Q: The target is a family 43 glycosylhydrolase from Paenibacillaceae, possibly one domain of it, and the binder is an 88-residue minibinder.

Target sequence: MTKDIRKGDLGDGTYRNPVLAGDYADPSVLRVGDDYYMTHSSFTFAPGLLIWHSKDLVNWRPVGKALDRYIGDVRAPDFIAHEGLYYIYVPVDGKIVALTAPAPEGPWSEPVPLGLEAIDPGHVADQEGNRYLHTGGGNMTKLSNDGS

Starting binder sequence: SRIERSFRKFEKKNKEAFKEAAEIEKKIQKASGEERKKLFDKFLDIYSDLLAAFAEEMNPKLKSLEEFLEVIRIFDEEFVKVMKKLMQ

Modelled complex:
Amino acid sequence: MTKDIRKGDLGDGTYRNPVLAGDYADPSVLRVGDDYYMTHSSFTFAPGLLIWHSKDLVNWRPVGKALDRYIGDVRAPDFIAHEGLYYIYVPVDGKIVALTAPAPEGPWSEPVPLGLEAIDPGHVADQEGNRYLHTGGGNMTKLSNDGS
Amino acid sequence: SRIERSFRKFEKKNKEAFKEAAEIEKKIQKASGEERKKLFDKFLDIYSDLLAAFAEEMNPKLKSLEEFLEVIRIFDEEFVKVMKKLMQ
Repeated sequence: MTKDIRKGDLGDGTYRNPVLAGDYADPSVLRVGDDYYMTHSSFTFAPGLLIWHSKDLVNWRPVGKALDRYIGDVRAPDFIAHEGLYYIYVPVDGKIVALTAPAPEGPWSEPVPLGLEAIDPGHVADQEGNRYLHTGGGNMTKLSNDGS
Repeated sequence: SRIERSFRKFEKKNKEAFKEAAEIEKKIQKASGEERKKLFDKFLDIYSDLLAAFAEEMNPKLKSLEEFLEVIRIFDEEFVKVMKKLMQ
């Protein structure tokens, strides 16, 4: 099964804050050194995956968009860093897509369908670098080395 | 709430942008194919610019990430209400 997943600090410069989980547009916050980046879902007409930056987790400014057009109903994303690249895993109309960027603000790739009908994605990597995507209902899918 | 009161003042200051968004949404409801996608892209630009502007106005008042996330949540809820009102 999966290796130990530490709460809050994933040991690779990423951070998930479980105390902020819940009903706030389902945000995903990523720490990169002294910088924090956040993306979130939106409700009705804003699928955008806006990218916000902060130095203090309190004051946020927009620095990018992971999606620059409407592609469907965007739900809770998972925003992560892995081996120098940045990924967002996100359900769009109930189907998971992946986006990749060389920097948190972008430029973000075209969405790549993963062939998964699921919600609530959560990326993890084990100590050997194998990558997995948790999804709702306790499911887990192994990813290729390129995150797809 | 403080955020809701700030939104109402923000809405009054940005009345034309909200009206433009509503006009685009009306067109989206009747459009298809590539035209519909282009209209959604314009709508998203207006939405994201308004959210960014509102967040900037709220930034000096915020004390936590939780409050910022509440700004995002309330903005989305109130934006939908304004769109529904303007589309009537």

The structures and the changes in binding discussed here all come from a structure prediction model's own confidence in the interface, and nothing was measured at the bench. The starting binder is the first reference. What does the change E25Q do, on helix 1?

A: Predicted affinity is essentially unchanged, so E25 stays. In the reference, E25 only grazes the target's F45, and Q25 does the same. The change removes a negative charge but keeps a similar size, and with so little contact at stake, that probably matters little. The modelled pose shifts a bit, and the binder's L44 and R73 lose their contacts with the target's Y70 and F43.

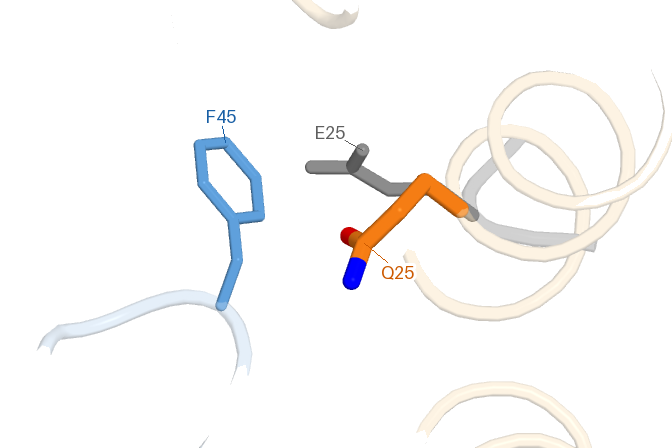
Close-up of E25Q beside the target's F45, with the old side chain in gray, the new one in orange and the target's residues in blue. The close-ups each come from a single predicted structure, whose polar contacts are dashed; the text goes by what most predictions agree on, which may be fewer bonds.

Q: The next design makes two changes together: K63F, in the loop before helix 3, and F68N, on helix 3. How does it fare?

A: It is strongly disfavored by the calculation, and the reference stands. F68 rests against the target's M38, W52 and W60, while K63 merely comes near V58. With both changed, the model no longer settles on a clear way to bind, so there are no new contacts to read. A likely contributor is the swap of a large aromatic ring for small, polar N68 on a greasy surface, but the two changes are not separated.

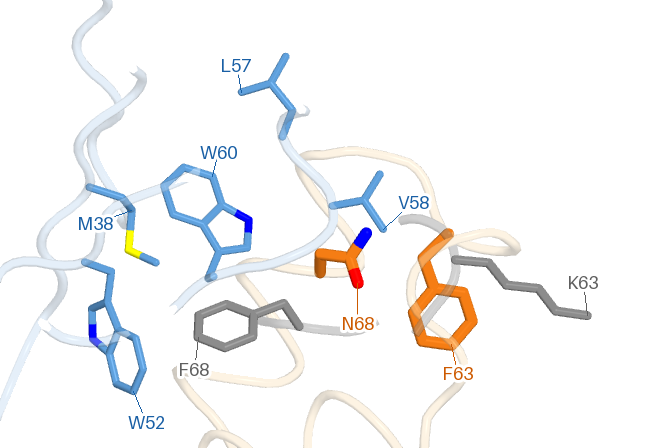
Close-up of K63F and F68N near the target's M38, W52, V58 and W60.

Q: What if two hydrophobic residues become acidic, with L44E on helix 2 and F68E on helix 3?

A: Predicted affinity is much lower, and neither change is kept. L44 touches the target's P47, R69 and Y70, and F68 again covers M38, W52 and W60. No dependable pose is predicted for the pair. Putting a charge where F68 meets hydrophobic residues is probably costly. E44 would at least have the positive R69 nearby, but the design cannot say how that change would do alone.

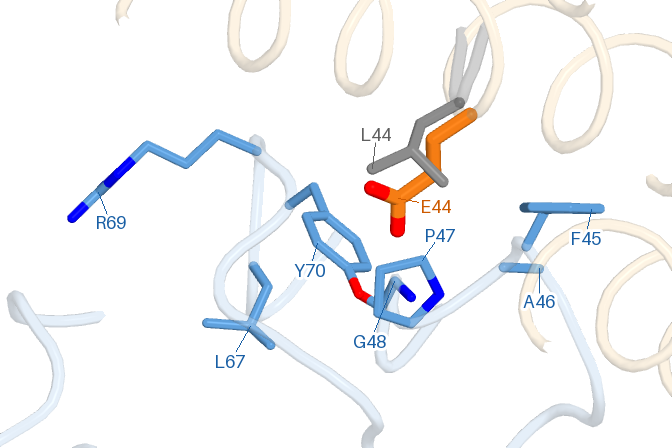
Close-up of L44E, laid onto the earlier design's pose, with the target's P47, R69 and Y70 among the residues shown.

Q: Now a design with more bulk: A55W on helix 2 and V80L on helix 3. Does it help?

A: No, the calculation disfavors it by a wide margin, and the reference is unchanged. A55 is a small residue lying against the target's W52, and V80 sits at the edge, close to T44. The prediction loses a definite binding arrangement. Tryptophan is far larger than alanine, so crowding at position 55 is a reasonable suspicion, whereas valine to leucine is a modest step. Still, the changes were made together, and the blame cannot be assigned.

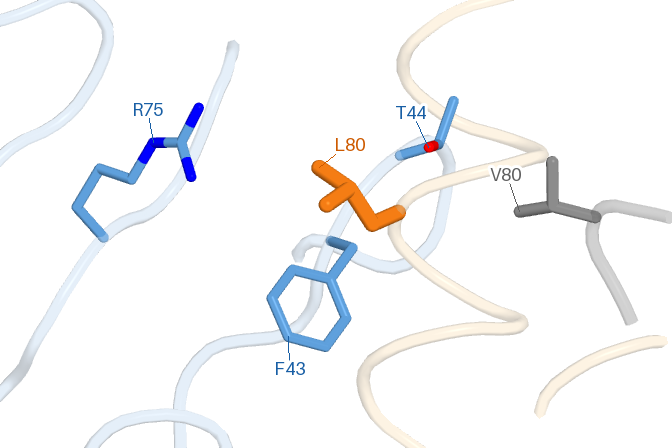
Close-up of V80L, laid onto the earlier design's pose, near the target's F43, T44 and R75.

Q: F68Y on helix 3 keeps an aromatic ring. It comes with S64G, in the loop just before that helix. What happens?

A: This design is also strongly disfavored, and it is set aside. S64 has only slight contact with the target's L57 and V58, while F68 lies on M38, W52 and W60. Again the model offers no trustworthy pose. Tyrosine adds a polar hydroxyl to a ring that sits among hydrophobic residues, and glycine makes a loop more flexible. Either could contribute, and nothing here tells them apart.

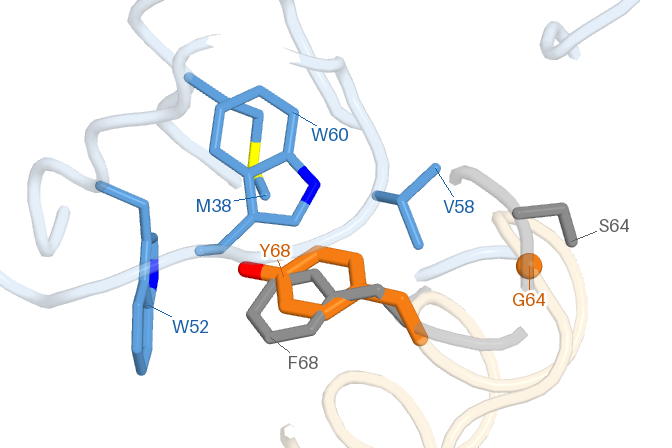
Close-up of S64G and F68Y, laid onto the earlier design's pose, near the target's M38, W52, V58 and W60.

Q: And L51I, on helix 2, a change of shape but hardly of chemistry?

A: Predicted affinity is about the same, so L51 remains. Leucine at 51 packs against the target's W52; isoleucine has looser contact with W52 and L50. The pose moves, and the binder's S48 loses its hydrogen bond to the target's K65. The two side chains are equally greasy and similar in size, which may be why the swap is tolerated.

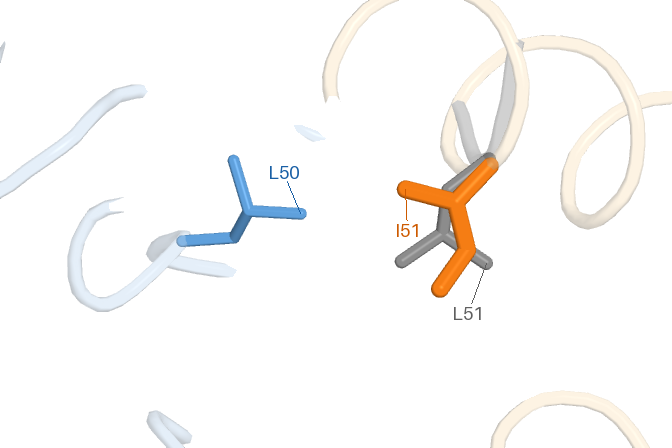
Close-up of L51I, with the old binder laid onto the new pose, beside the target's L50.

Q: One helical turn from A55 is A52, also on helix 2. What does A52I do?

A: It is favored by the calculation, and I52 is carried into the new reference. Alanine touches only the target's P62. Isoleucine reaches P62, L50 and W52, probably gaining from the larger hydrophobic surface it buries. The gain comes despite losses elsewhere: D45 no longer forms its salt bridge with the target's K65, S48 loses its hydrogen bond to that same lysine, and L51 comes away from W52.

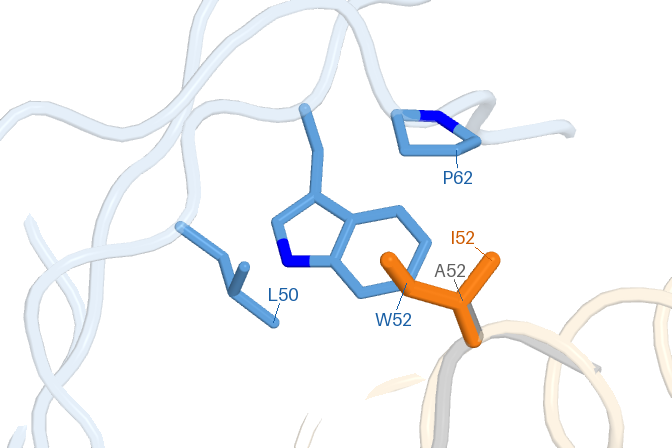
Close-up of A52I, with the old binder laid onto the new pose, against the target's L50, W52 and P62.

Q: With I52 in place, what about R36H on helix 2 together with K63E in the loop before helix 3?

A: Predicted affinity is lower, and the reference keeps R36 and K63. R36 has no lasting contact with the target; H36 finds D4. Position 63 stays just within reach of V58 either way. Meanwhile, the pose shifts, and contacts are lost between D41 and the target's R69, I52 and W52, and D76 and S42. Those losses may outweigh the new one at D4, though which change causes them is unknown.

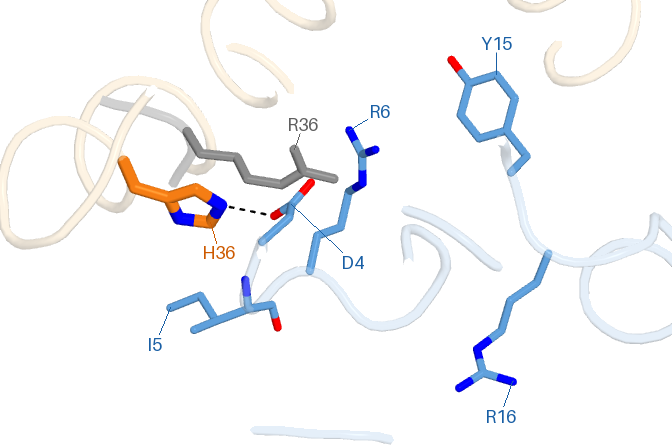
Close-up of R36H near the target's D4, R6 and Y15.

Q: The next design pairs E25L on helix 1 with L65M on helix 3. Both new residues are hydrophobic. Is that enough?

A: It is not: the design is strongly disfavored. L25 now packs on the target's F45, and M65 reaches V29 while keeping W60 and the backbone hydrogen bond with L57. There are gains elsewhere too, including a salt bridge from E56 to R61. But I52 loses L50 and W52, and L44 loses P47. Weaker packing by helix 2 may be part of the answer, yet the contacts do not clearly account for so large a drop, and the two changes are not separated.

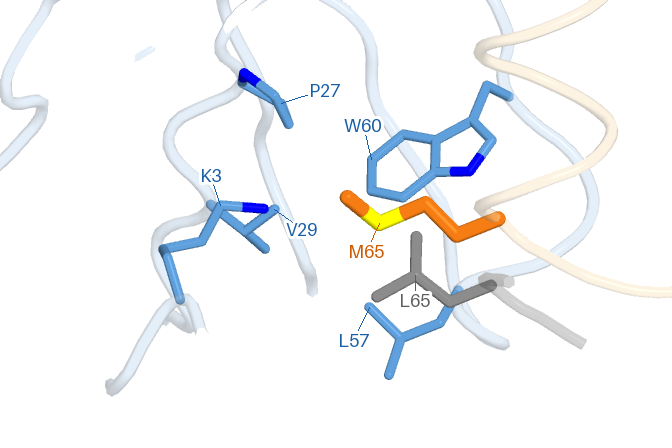
Close-up of L65M near the target's V29, L57 and W60.

Q: How does an aromatic residue do in D76Y, on helix 3, when combined with S64I in the loop before it?

A: The calculation disfavors this design, so D76 and S64 stay. D76 makes hydrogen bonds to the target's S42 and to the backbone of F43. Y76 swaps them for packing on H40, S42, F43 and F45, while I64 still only brushes V58. As the pose shifts, F40 loses Y70, and D41 loses both R69 and its hydrogen bond to the backbone of Y70. The local gain perhaps comes at the expense of the far end of the interface, but the changes are tied together.

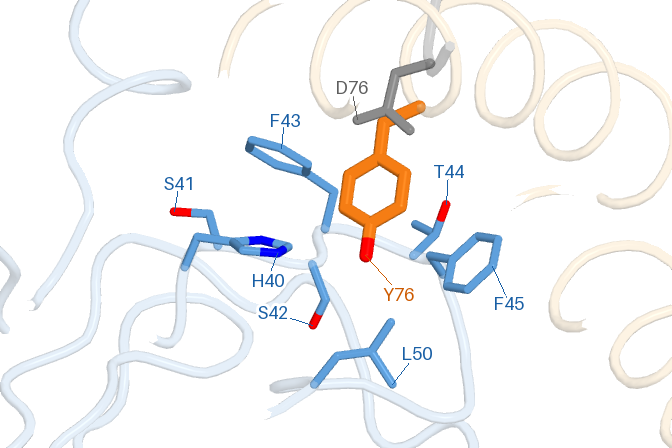
Close-up of D76Y near the target's H40, S42, F43 and F45.

Q: Position 25 comes up once more, now with E25P alone on helix 1. What is the result?

A: Predicted affinity is much lower. Neither E25 nor P25 has a steady contact with the target, so the interface at this position does not explain the drop. Proline fits poorly within a helix, so the likelier cause is damage to the binder's own fold. Elsewhere, I52 loses the target's L50 and D41 loses its hydrogen bond to the backbone of Y70.

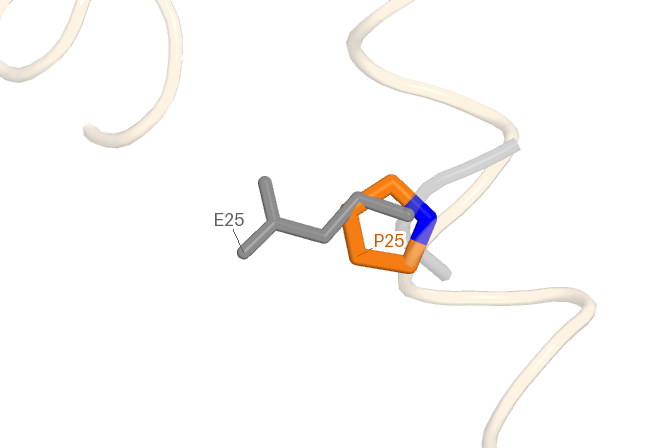
Close-up of E25P, with the old binder laid onto the new pose and no target residue close enough to be drawn.

Q: Two helix 2 residues shrink in the next design, F40L and L44G. What follows?

A: The design is favored, and both changes join I52 in the new reference. L40 still packs on the target's Y70, as F40 did. G44 gives up most of what L44 touched, namely F45, A46, P47, R69 and Y70, keeping only a light brush with A46 and P47. In the shifted pose, D45 regains its salt bridge with K65 and Y47 reaches S42, though D76 loses its hydrogen bonds. Less bulk may let helix 2 settle differently, but the share of each change is unknown.

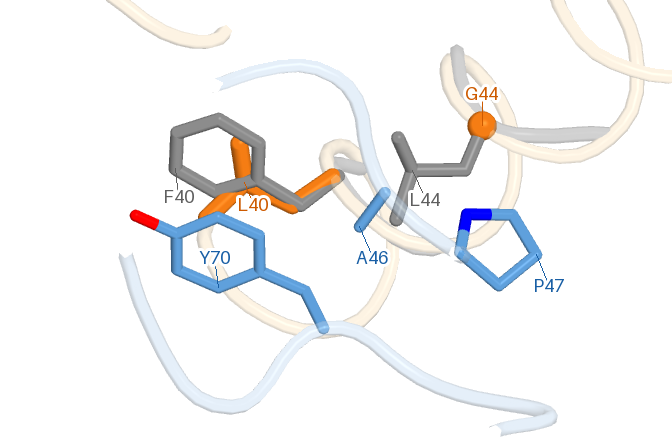
Close-up of F40L and L44G, with the old binder laid onto the new pose, near the target's A46, P47 and Y70.

Q: S48, on helix 2, lies near the target's positive K65. What does S48E bring?

A: No real difference in predicted affinity, so S48 is kept. Serine has only faint contact with L50 and K65. E48 forms a salt bridge with K65, packs on A46 and L50, and hydrogen-bonds to the backbone of the target's G48. Opposite charges suit each other here, yet the new contacts bring no overall gain. D45 already pairs with K65 in the reference, which may limit the benefit.

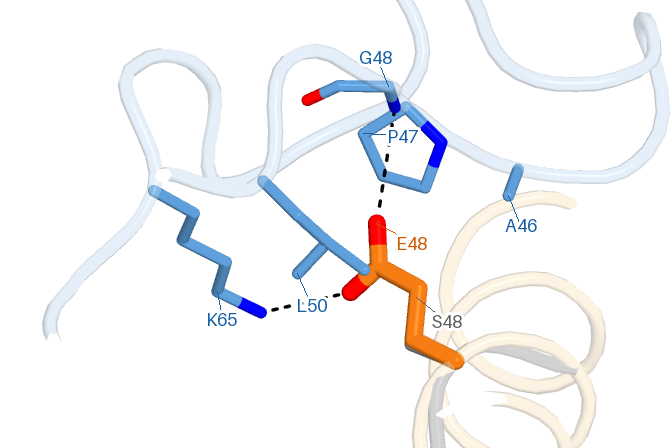
Close-up of S48E, with the old binder laid onto the new pose, near the target's A46, G48, L50 and K65.

Q: And S48E on helix 2 together with D76Y on helix 3?

A: This too comes out level with the reference, which does not change. E48 again pairs with K65, and Y76 trades D76's contact with Y24 for packing on H40, F43 and F45. Against that, L40 loses Y70, and D41 loses R69 and the backbone of Y70. Gains and losses may roughly cancel.

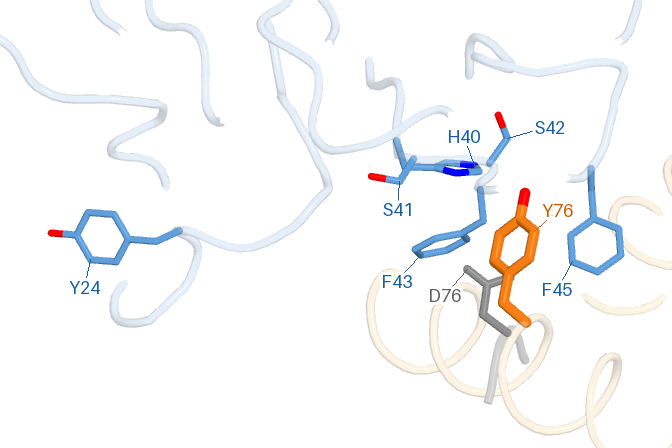
Close-up of D76Y near the target's Y24, H40, F43 and F45.

Q: What about larger aromatics on helix 2, with L40W and N59Y in one design?

A: Predicted affinity is lower, and L40 and N59 remain. W40 keeps Y70 and adds the target's P18. Y59 keeps the hydrogen bond to the backbone of W60 and packs on that residue, but gives up the target's N59. Almost every local contact survives, so the contacts do not explain the loss; the added bulk may strain the fit.

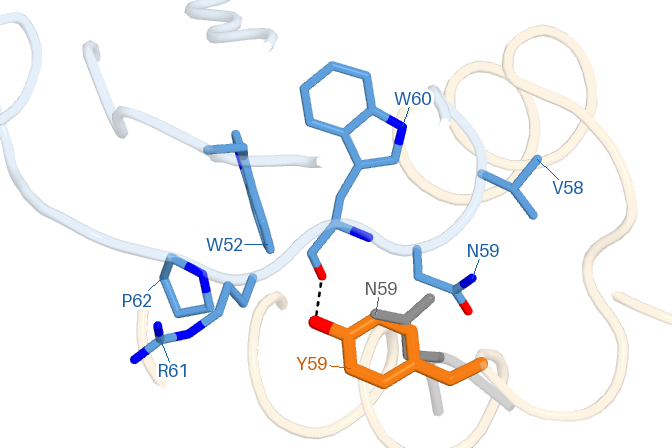
Close-up of N59Y near the target's N59, W60 and P62.

Q: D76N, on helix 3, removes only a charge. Does it matter?

A: Hardly: the calculation neither favors nor disfavors it, and D76 stays. N76 packs on F45 instead of Y24, and L69 loses the target's M38. The side chains are alike in size, and the charge does not appear to be essential.

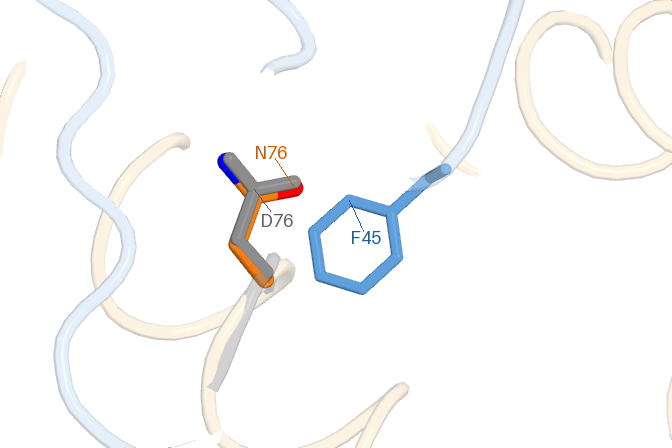
Close-up of D76N, with the old binder laid onto the new pose, beside the target's F45.

Q: D41N does the same on helix 2, but next to the target's positive R69. What is the outcome?

A: Predicted affinity holds steady, and the reference keeps D41. N41 still packs on R69 and still hydrogen-bonds to the backbone of Y70. Apparently those contacts do not depend on the negative charge.

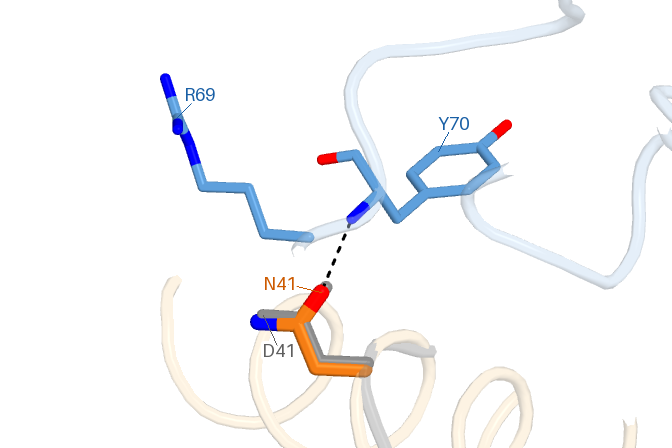
Close-up of D41N, with the old binder laid onto the new pose, near the target's R69 and Y70.

Q: Which design is the overall best, then?

A: It is the one carrying F40L, L44G and A52I, and its predicted affinity is much higher than the starting binder's.

Final binder sequence: SRIERSFRKFEKKNKEAFKEAAEIEKKIQKASGEERKKLLDKFGDIYSDLLIAFAEEMNPKLKSLEEFLEVIRIFDEEFVKVMKKLMQ

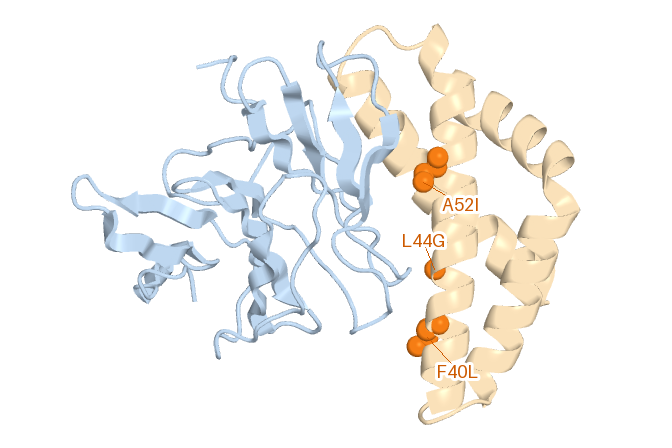
The whole final complex, with the target in pale blue, the binder in pale orange and the side chains that differ from the start as orange spheres.

Q: What does this target want from a binder?

A: The predictions favor a hydrophobic core built from helices 2 and 3 over the target's M38, L50, W52, W60 and P62. At position 52, isoleucine is preferred to alanine, the clearest lesson because that change was made alone. Position 51 accepts leucine or isoleucine. Phenylalanine at 68 looks important: asparagine, glutamate and tyrosine all appear in strongly disfavored designs, though always beside another change. L65 and L69 add greasy contacts around L20, P27 and W60.

Near Y70, leucine at 40 with glycine at 44 is favored as a pair, while tryptophan at 40 appears in a disfavored design alongside N59Y. Around the rim, polar residues suffice. D45 pairs with K65, N59 holds the backbone of W60, and D41 can be asparagine without loss. S48 can become glutamate, and D76 can become asparagine; tyrosine at 76 is level in one pairing and disfavored in another.

What to avoid is proline at 25 in helix 1 and, more tentatively, polar or charged groups at 68 and a very large side chain at 55. A new contact is not a gain in itself: several designs add contacts and are predicted to bind no better, or worse.